**Target:** AA1-like domain-containing protein, from Lasiodiplodia

Target sequence: MKFITAAAATAAAALLNAAAALAPPTPSSDPSVVATYLIQDFLIGFVDNVVSFKVGMINGETAAECSTSGSAVVSNQSYTCNNSYFSFTLDTDELPFNLTLRENWDQGPIAGSTLIFYHSQNVVIQLRYVE

Starting binder sequence: SSEAYQEVRDFMSDYGQSDEEAEFIFGYAIRVLGVPTSTAVSAIEELAREYEEEEGEGIIDLEDFLIDLKEYVKEKRQ

Predicted starting complex, target first:
């Protein structure tokens, strides 16, 4: 199963794809969105204190791989990804969890959040400039 | 890696839940909800049995189970 290759996504990517599978992120109704990514391979375990995921680009490339760096998962603590331009926090105080992704751009940092849970796949996250 | 964790895995296996799911549920209870291991085992087992009694099925939705578990623990079952 994949966001971009599902049959509905292929028909929708035929619709969305001319413009969108290339994903402008669909919401042109929100011009403040600077970047759109997919959270992929989200893994979380509290016994082993692990959170990991990939930051996927709509074109299929991977922008970053993110994980806790061997520390206990601390709600809302910032963790740097393998690409130092990316970092994340995970709010585990409520369900479902709230993942915030931050990316350093030349023009200033951008960030966005999405709800996420165990075995979520291809979760869209949209980033905007941080004021 | 404790006997309590092994007990939850064994219990959840009887309900058809994977070891990964059992680890996730148990870890949530002890690390996020912050309850002692014996409390986590009891709460998980009691709630799962209630699901079976009410629905006639085991755990259906993992997120809903965790939401209920959080409420169950918060309310201090007997």
């Amino acid at each position: 199963m994949k966001f971009i290759t599902a049959a509905a996504a292929t028909a929708a990517a035929a619709l969305l794809n001319a413009a969108a599978a290339l994903a402008p992120p669909t919401p042109s109704s929100d011009p403040s969105v600077v970047a759109t990514y997919l959270i992929q391979d989200f893994l979380i375990g509290f016994v082993d204190n692990v959170v990991s995921f990939k930051v996927g680009m709509i074109n299929g490339e991977t922008a970053a791989e993110c994980s806790t760096s061997g520390s206990a998962v601390v709600s809302n603590q910032s963790y740097t990804c393998n690409n130092s331009y990316f970092s994340f926090t995970l709010d585990t105080d409520e369900l479902p969890f709230n993942l915030t992704l931050r990316e350093n751009w030349d023009q200033g940092p951008i960030a966005g959040s999405t709800l996420i849970f165990y075995h979520s796949q291809n979760v869209v996250i949209q980033l905007r400039y941080v004021e | 890696s404790s006997e309590a964790y092994q007990e939850v895995r064994d219990f959840m296996s009887d309900y058809g839940q994977s070891d990964e799911e059992a680890e996730f549920i148990f870890g949530y209870a002890i690390r996020v909800l912050g309850v002692p291991t014996s409390t986590a085992v009891s709460a998980i087992e009691e709630l799962a049995r209630e699901y079976e009694e009410e629905e006639g099925e085991g755990i259906i939705d993992l997120e809903d189970f965790l939401i209920d578990l959080k409420e169950y623990v918060k309310e201090k079952r007997q």

Every structure and binding outcome below was computed, not measured, so experiments could disagree.

## Candidate 1: Tyr5→Gln

The first edit was Tyr5→Gln, on helix 1 of the binder. Tyr5 had no lasting contact with the target. Nearby on helix 2, the binder's Glu23 packed against the target's Val47 and sat close to Asp48, which carries the same charge.

Predicted binding was stronger, and Gln5 entered the working design. The new side chain only grazed Val47, but the binder shifted in its modelled pose, and Glu23 lost both its packing on Val47 and its closeness to Asp48. Relief of that like-charge pairing may have helped.

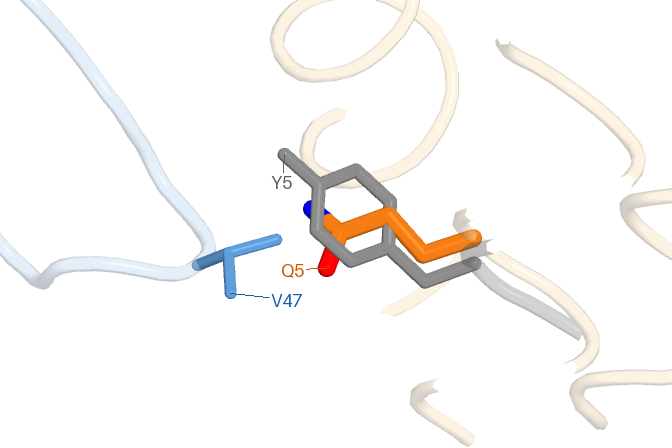
Close-up of Tyr5→Gln near the target's Val47, with the old side chain in gray, the new one in orange and the target in blue. These views use one predicted model apiece and draw its polar contacts as dashes; the description keeps to bonds found in a majority of the models.

## Candidate 2: Glu21→Phe/Glu63→Arg

Two contact positions changed together. Glu21, on helix 2, packed on the target's Tyr118 and held it with a hydrogen bond from its own backbone. Glu63, on helix 4, lay against the target's Pro96 and Phe117.

This candidate came out far behind in the prediction, and the working design stayed as it was. The model no longer settled on a trustworthy interface, so no new contacts can be read. Phenylalanine's bulk may have fitted poorly at position 21, but the pair does not show which edit did the harm.

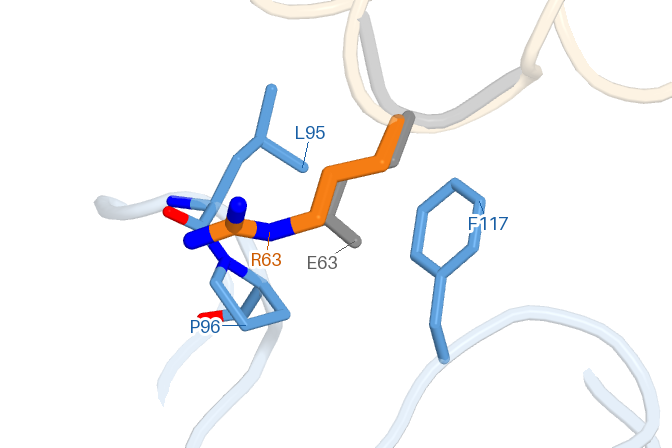
Close-up of Glu63→Arg, laid onto the earlier design's pose, with the target's Leu95, Pro96 and Phe117.

## Candidate 3: Arg31→Lys/Glu63→Leu

Arg31, on helix 2, packed on the target's Phe46, and its side chain hydrogen-bonded to that residue's backbone. Glu63 still rested on Pro96 and Phe117.

The pair was predicted to improve binding, and both edits were carried forward. Lys31 kept its packing on Phe46 and gained a hydrogen bond to the target's Asn49. Leu63 covered Leu95 as well as Pro96 and Phe117, and the pose shifted again. An uncharged, greasy side chain probably suits that nonpolar patch, though the two edits were not separated.

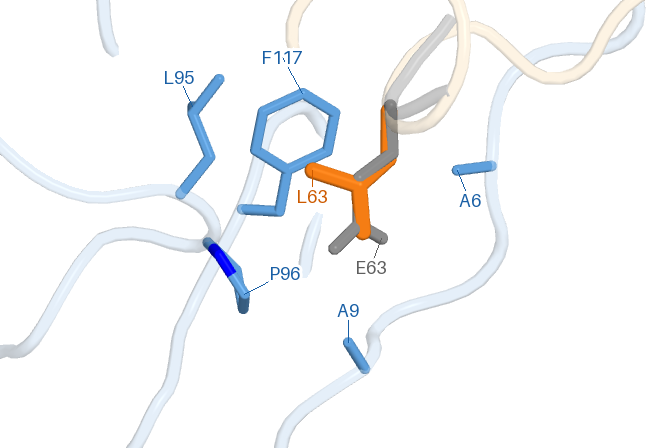
Close-up of Glu63→Leu, the old binder laid onto the new pose, with the target's Ala6, Ala9, Leu95, Pro96 and Phe117.

## Candidate 4: Tyr28→Ile/Leu63→Glu

Tyr28, on helix 2, packed on the target's Phe46, Leu95 and Phe97. The second edit returned position 63 to glutamate, replacing the leucine that covered Leu95, Pro96 and Phe117.

Predicted binding was far weaker, and neither edit was kept. The modelled interface was too uncertain to list contacts. Isoleucine lacks tyrosine's aromatic ring, which may matter beside two target phenylalanines, but the pair alone cannot assign the loss.

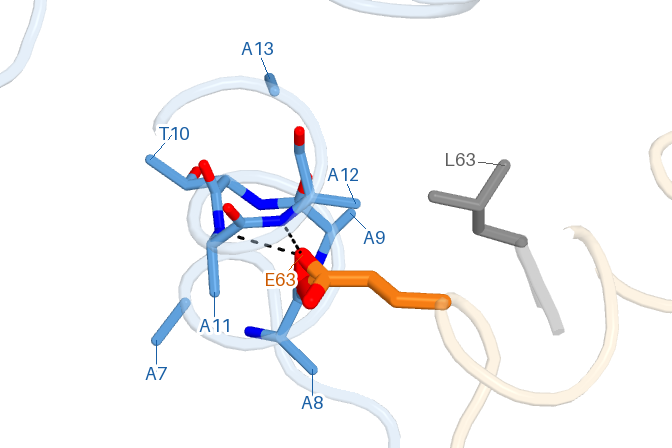
Close-up of Leu63→Glu, with target residues Ala7 through Ala13.

## Candidate 5: Phe24→Trp/Leu62→Ala

Phe24, on helix 2, touched five target residues: Ile44, Phe46, Phe97, Phe117 and Tyr118. Leu62, on helix 4, packed on Phe117 and Tyr118.

The pair was predicted to impair binding severely, and the working design did not change. Once more there was no reliable interface to inspect. One side chain grew while the other shrank, so a poorer fit around Phe117 and Tyr118 is a reasonable guess, with the blame unassigned.

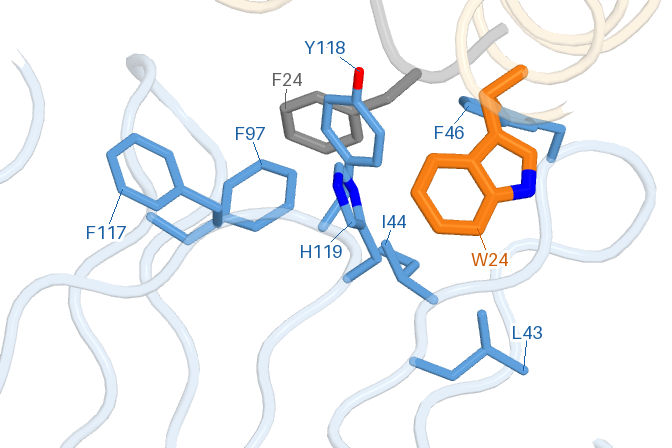
Close-up of Phe24→Trp, with the target's Leu43, Ile44, Phe46, Phe97, Phe117, Tyr118 and His119.

## Candidate 6: Glu23→Asn/Ile59→Val

Glu23 now only skimmed the target's Val47. Ile59, in the loop before helix 4, had no steady contact.

Predicted binding was essentially unchanged, so the working design stood. Asn23 made the same light touch, and Val59 still reached nothing steadily. With so little contact at either position, there was probably little to lose.

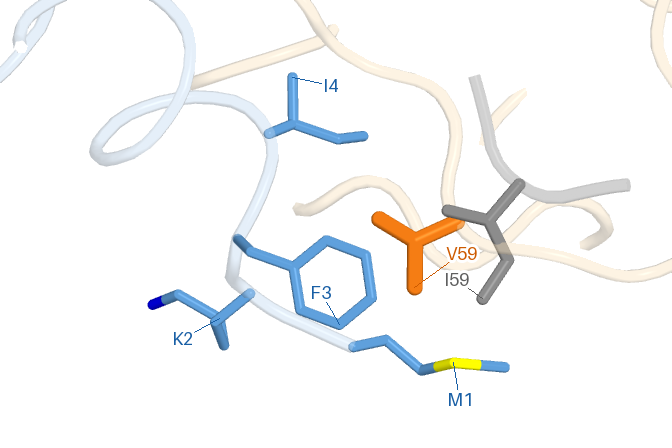
Close-up of Ile59→Val, with the target's Met1, Lys2, Phe3 and Ile4.

## Candidate 7: Ile60→Leu

This single edit fell in the same loop, where Ile60 had no steady contact with the target.

The prediction put the candidate level with the working design, which was retained. Leu60 made no steady contact either. The two side chains are alike in size and greasiness, which fits the flat result.

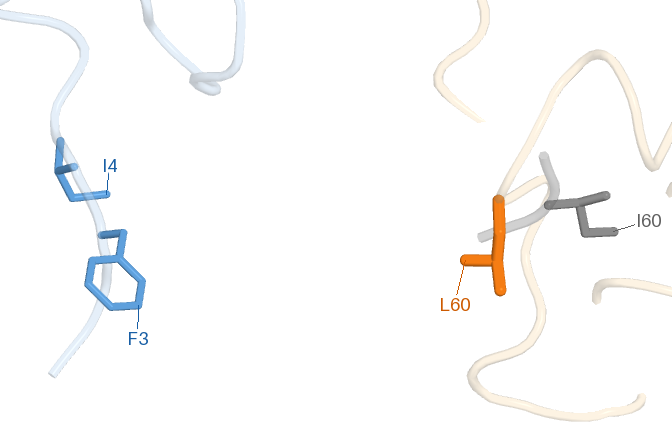
Close-up of Ile60→Leu, with the target's Phe3 and Ile4.

## Candidate 8: Glu20→Tyr/Glu21→Met/Ile60→Thr

On helix 2, Glu20 lightly touched the target's Tyr118 and His119, while Glu21 packed on Tyr118. Ile60, in the loop, had no steady contact.

Predicted binding was weaker, and all three edits were dropped. Yet the contacts had grown: Tyr20 packed on Leu43, Tyr118 and His119 and hydrogen-bonded to the backbone of Ile44, Met21 stayed on Tyr118, and Thr60 reached Ile4. The contacts do not explain the loss.

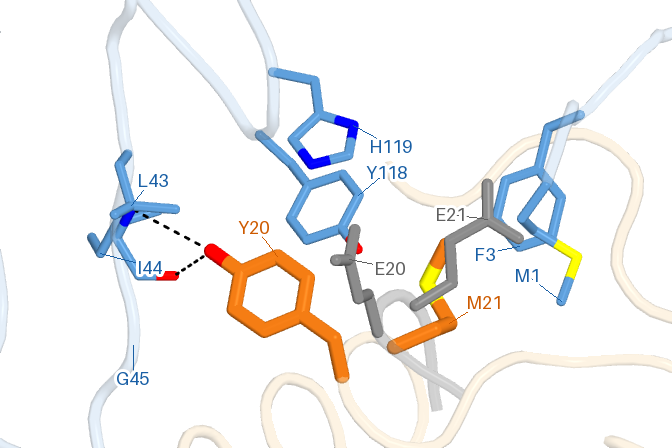
Close-up of Glu20→Tyr and Glu21→Met, with the target's Met1, Phe3, Leu43, Ile44, Gly45, Tyr118 and His119.

## Candidate 9: Gln17→Ala/Glu23→Ser/Thr37→Pro

Gln17, in a loop, and Thr37, on helix 3, had no steady contact with the target. Glu23 still just brushed Val47.

The trio came out ahead in the prediction, and all three edits joined the working design. Ala17 now packed on the target's Phe3, Ser23 kept the faint touch on Val47, and Pro37 touched nothing. Elsewhere, the binder's Gln5 packed on Val47, Tyr15 on Met1 and Ile25 on Phe3. Small, nonpolar Ala17 may suit Phe3 better than polar glutamine, but the gain belongs to the trio.

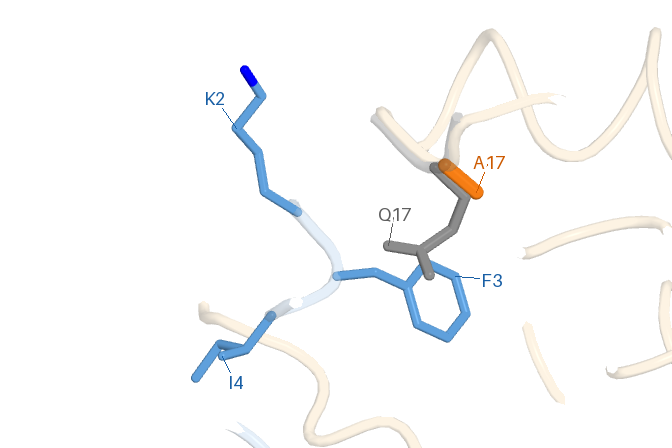
Close-up of Gln17→Ala, with the target's Lys2, Phe3 and Ile4.

## Candidate 10: Ser1→Met/Glu7→Lys/Phe11→Ile

Ser1 sat in the loop at the binder's start, with Glu7 and Phe11 on helix 1. None had a steady contact with the target.

The trio was predicted to impair binding and was set aside. The replacements touched nothing steadily either, so the contacts offer no reason.

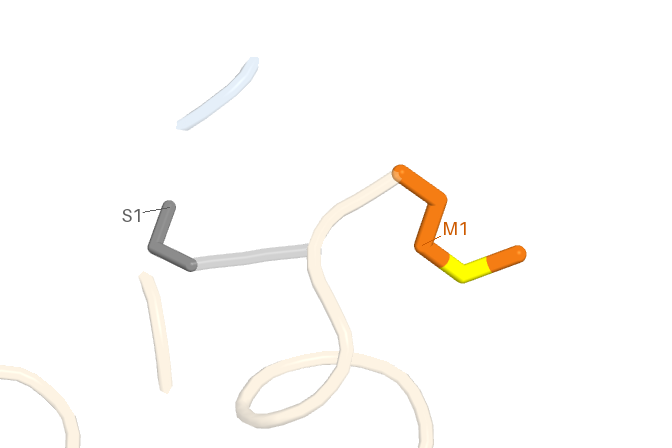
Close-up of Ser1→Met, the old binder laid onto the new pose, with no target residue close enough to be drawn.

## Candidate 11: Gln5→Glu/Ile59→Asn/Leu63→Glu

Three contact positions changed: Gln5 packed on the target's Val47, Ile59 on Ile4, and Leu63 on Leu95, Pro96 and Phe117.

Predicted binding held steady, and the working design was kept. Glu5 and Asn59 preserved their contacts, Glu63 lost only Leu95, and the binder's Val32 gained Thr92. The largely preserved contacts probably account for the tie. Leu63→Glu had also appeared in candidate 4, so its tolerance here casts more suspicion on Tyr28→Ile there, although the backgrounds differed.

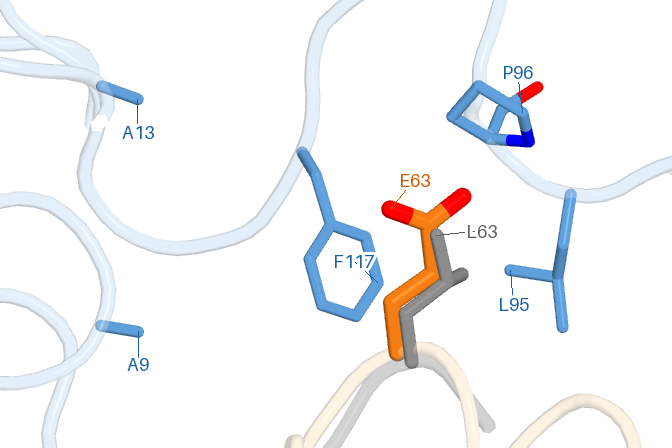
Close-up of Leu63→Glu, with the target's Ala9, Ala13, Leu95, Pro96 and Phe117.

## Candidate 12: Glu50→Arg/Glu57→Ile

Glu50, on helix 3, was clear of the target. Glu57, in the following loop, barely reached Met1.

The prediction showed no real difference, and neither edit was adopted. Arg50 remained clear, while Ile57 packed on Lys2. Meanwhile the binder's Met12, Ala17 and Ile25 all lost their packing on Phe3. The gain and losses may have offset one another.

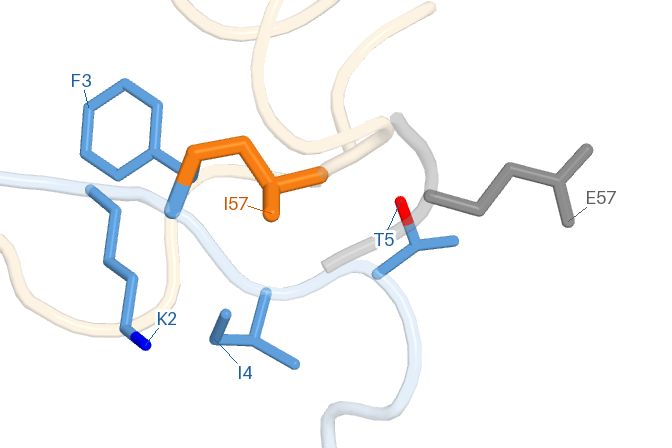
Close-up of Glu57→Ile, the old binder laid onto the new pose, with the target's Lys2, Phe3, Ile4 and Thr5.

## Candidate 13: Leu66→Ile/Lys70→Gly

Both edits lay on helix 4. Leu66 packed on the target's Leu95 and Phe117, and the side chain of Lys70 hydrogen-bonded to the backbone of Asp93.

Binding was predicted to be weaker, and the original pair stayed. Ile66 held Leu95 but lost Phe117, and Gly70 touched nothing. Glycine has no side chain to replace lysine's hydrogen bond, a likely part of the loss, though the edits were not tested apart.

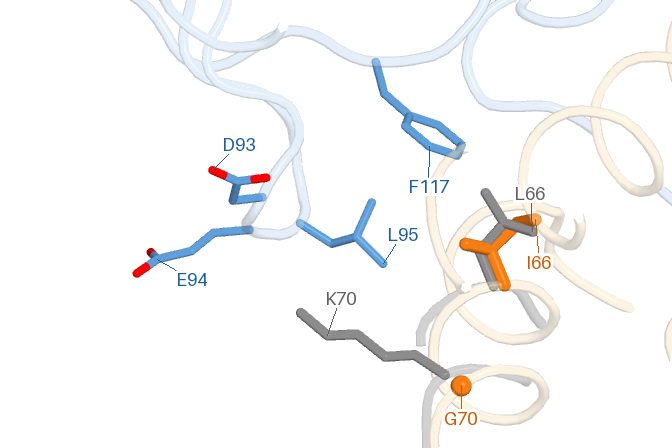
Close-up of Leu66→Ile and Lys70→Gly, with the target's Asp93, Glu94, Leu95 and Phe117.

## Candidate 14: Thr39→Glu

Thr39, on helix 3, had no steady contact with the target.

Predicted binding did not move appreciably, and threonine was retained. Glu39 made no steady contact either, so its added charge probably had little at the interface to act on.

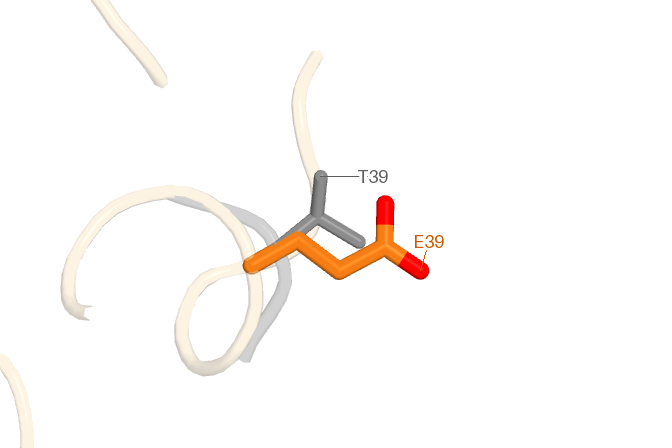
Close-up of Thr39→Glu, with no target residue close enough to be drawn.

## Candidate 15: Leu62→Arg/Leu63→Met

These neighbors on helix 4 both met the target. Leu62 packed on Phe3, Phe117 and Tyr118, and Leu63 on Leu95, Pro96 and Phe117.

The candidate fell far behind in the prediction, and both leucines stayed. Arg62 only grazed Phe117, while Met63 kept Pro96 and Phe117. The binder's Tyr15 and Tyr51 also lost Met1, and Ile25 lost Phe3. A charged arginine probably suits this greasy surface poorly, but the pair was not split.

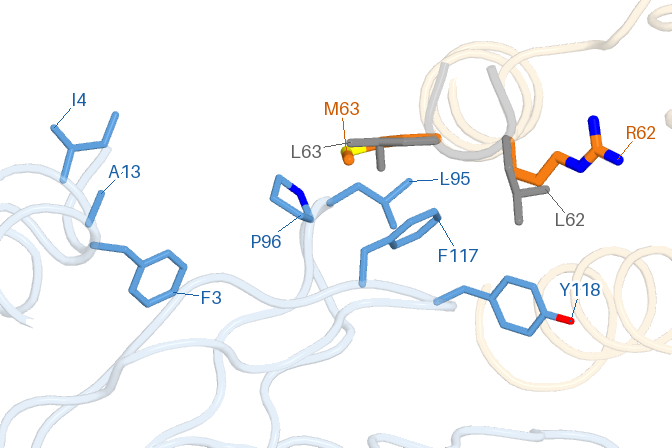
Close-up of Leu62→Arg and Leu63→Met, with the target's Phe3, Ile4, Ala13, Leu95, Pro96, Phe117 and Tyr118.

## Candidate 16: Gly58→Tyr/Ile60→Val/Asp61→Val

All three edits lay in the loop before helix 4. Gly58 shared a backbone hydrogen bond with the target's Lys2. Ile60 packed on Met1 and Phe3 and formed backbone hydrogen bonds with Lys2 and Ile4. Asp61 faintly touched Ala9.

Predicted binding was about equal, and the working design remained. None of the three new residues held a steady contact. Why losing so many cost nothing is not clear from the contacts.

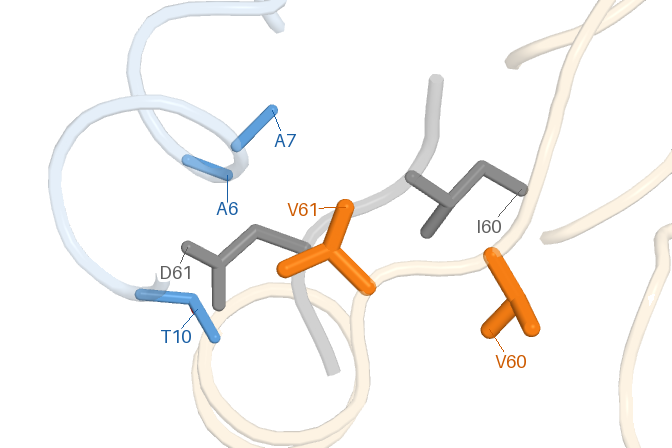
Close-up of Ile60→Val and Asp61→Val, the old binder laid onto the new pose, with the target's Ala6, Ala7 and Thr10.

## The final design

The best design overall was candidate 9, with Tyr5→Gln, Gln17→Ala, Glu23→Ser, Arg31→Lys, Thr37→Pro and Glu63→Leu. Its predicted binding was far stronger than the start's.

Final binder sequence: SSEAQQEVRDFMSDYGASDEEASFIFGYAIKVLGVPPSTAVSAIEELAREYEEEEGEGIIDLLDFLIDLKEYVKEKRQ

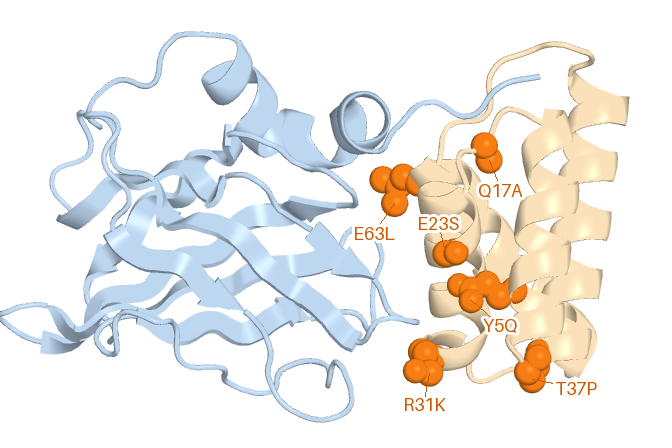
The whole final complex, with the target in pale blue, the binder in pale orange and the side chains that differ from the start as orange spheres.

## What this target wants from a binder

The predictions favor a greasy, partly aromatic face on helices 2 and 4. Phe24 and Tyr28 cover the target's Phe46 and its neighbors, while Leu62, Leu63 and Leu66 cover Leu95, Pro96 and Phe117. Keep Phe24 and Tyr28 aromatic. Tryptophan at 24 and isoleucine at 28 each appeared in a pair that fell far behind, though neither was tested alone.

Position 62 favors leucine: alanine and arginine both came with large predicted losses, each beside another edit. Position 63 is more forgiving. Leucine arrived with a gain, yet glutamate was later tolerated. Leu66 and Lys70 are best kept together, since changing both weakened predicted binding.

Polar groups help at the edges. Lys31 can pack on Phe46 and reach Asn49, and Lys70 can reach the backbone of Asp93. Glu21 is the safer choice beside Tyr118, because phenylalanine and methionine both appeared in losing combinations. At position 5, glutamine was predicted to be better than tyrosine, the clearest single-edit lesson here.

The loop from 58 to 61 tolerated several changes, even when contacts disappeared, though threonine at 60 was part of a losing trio. Avoid shrinking or charging position 62, and do not judge an edit by added contacts alone: candidate 8 gained several and was still predicted to bind less well. Nor are positions away from the target automatically free, as candidate 10 showed.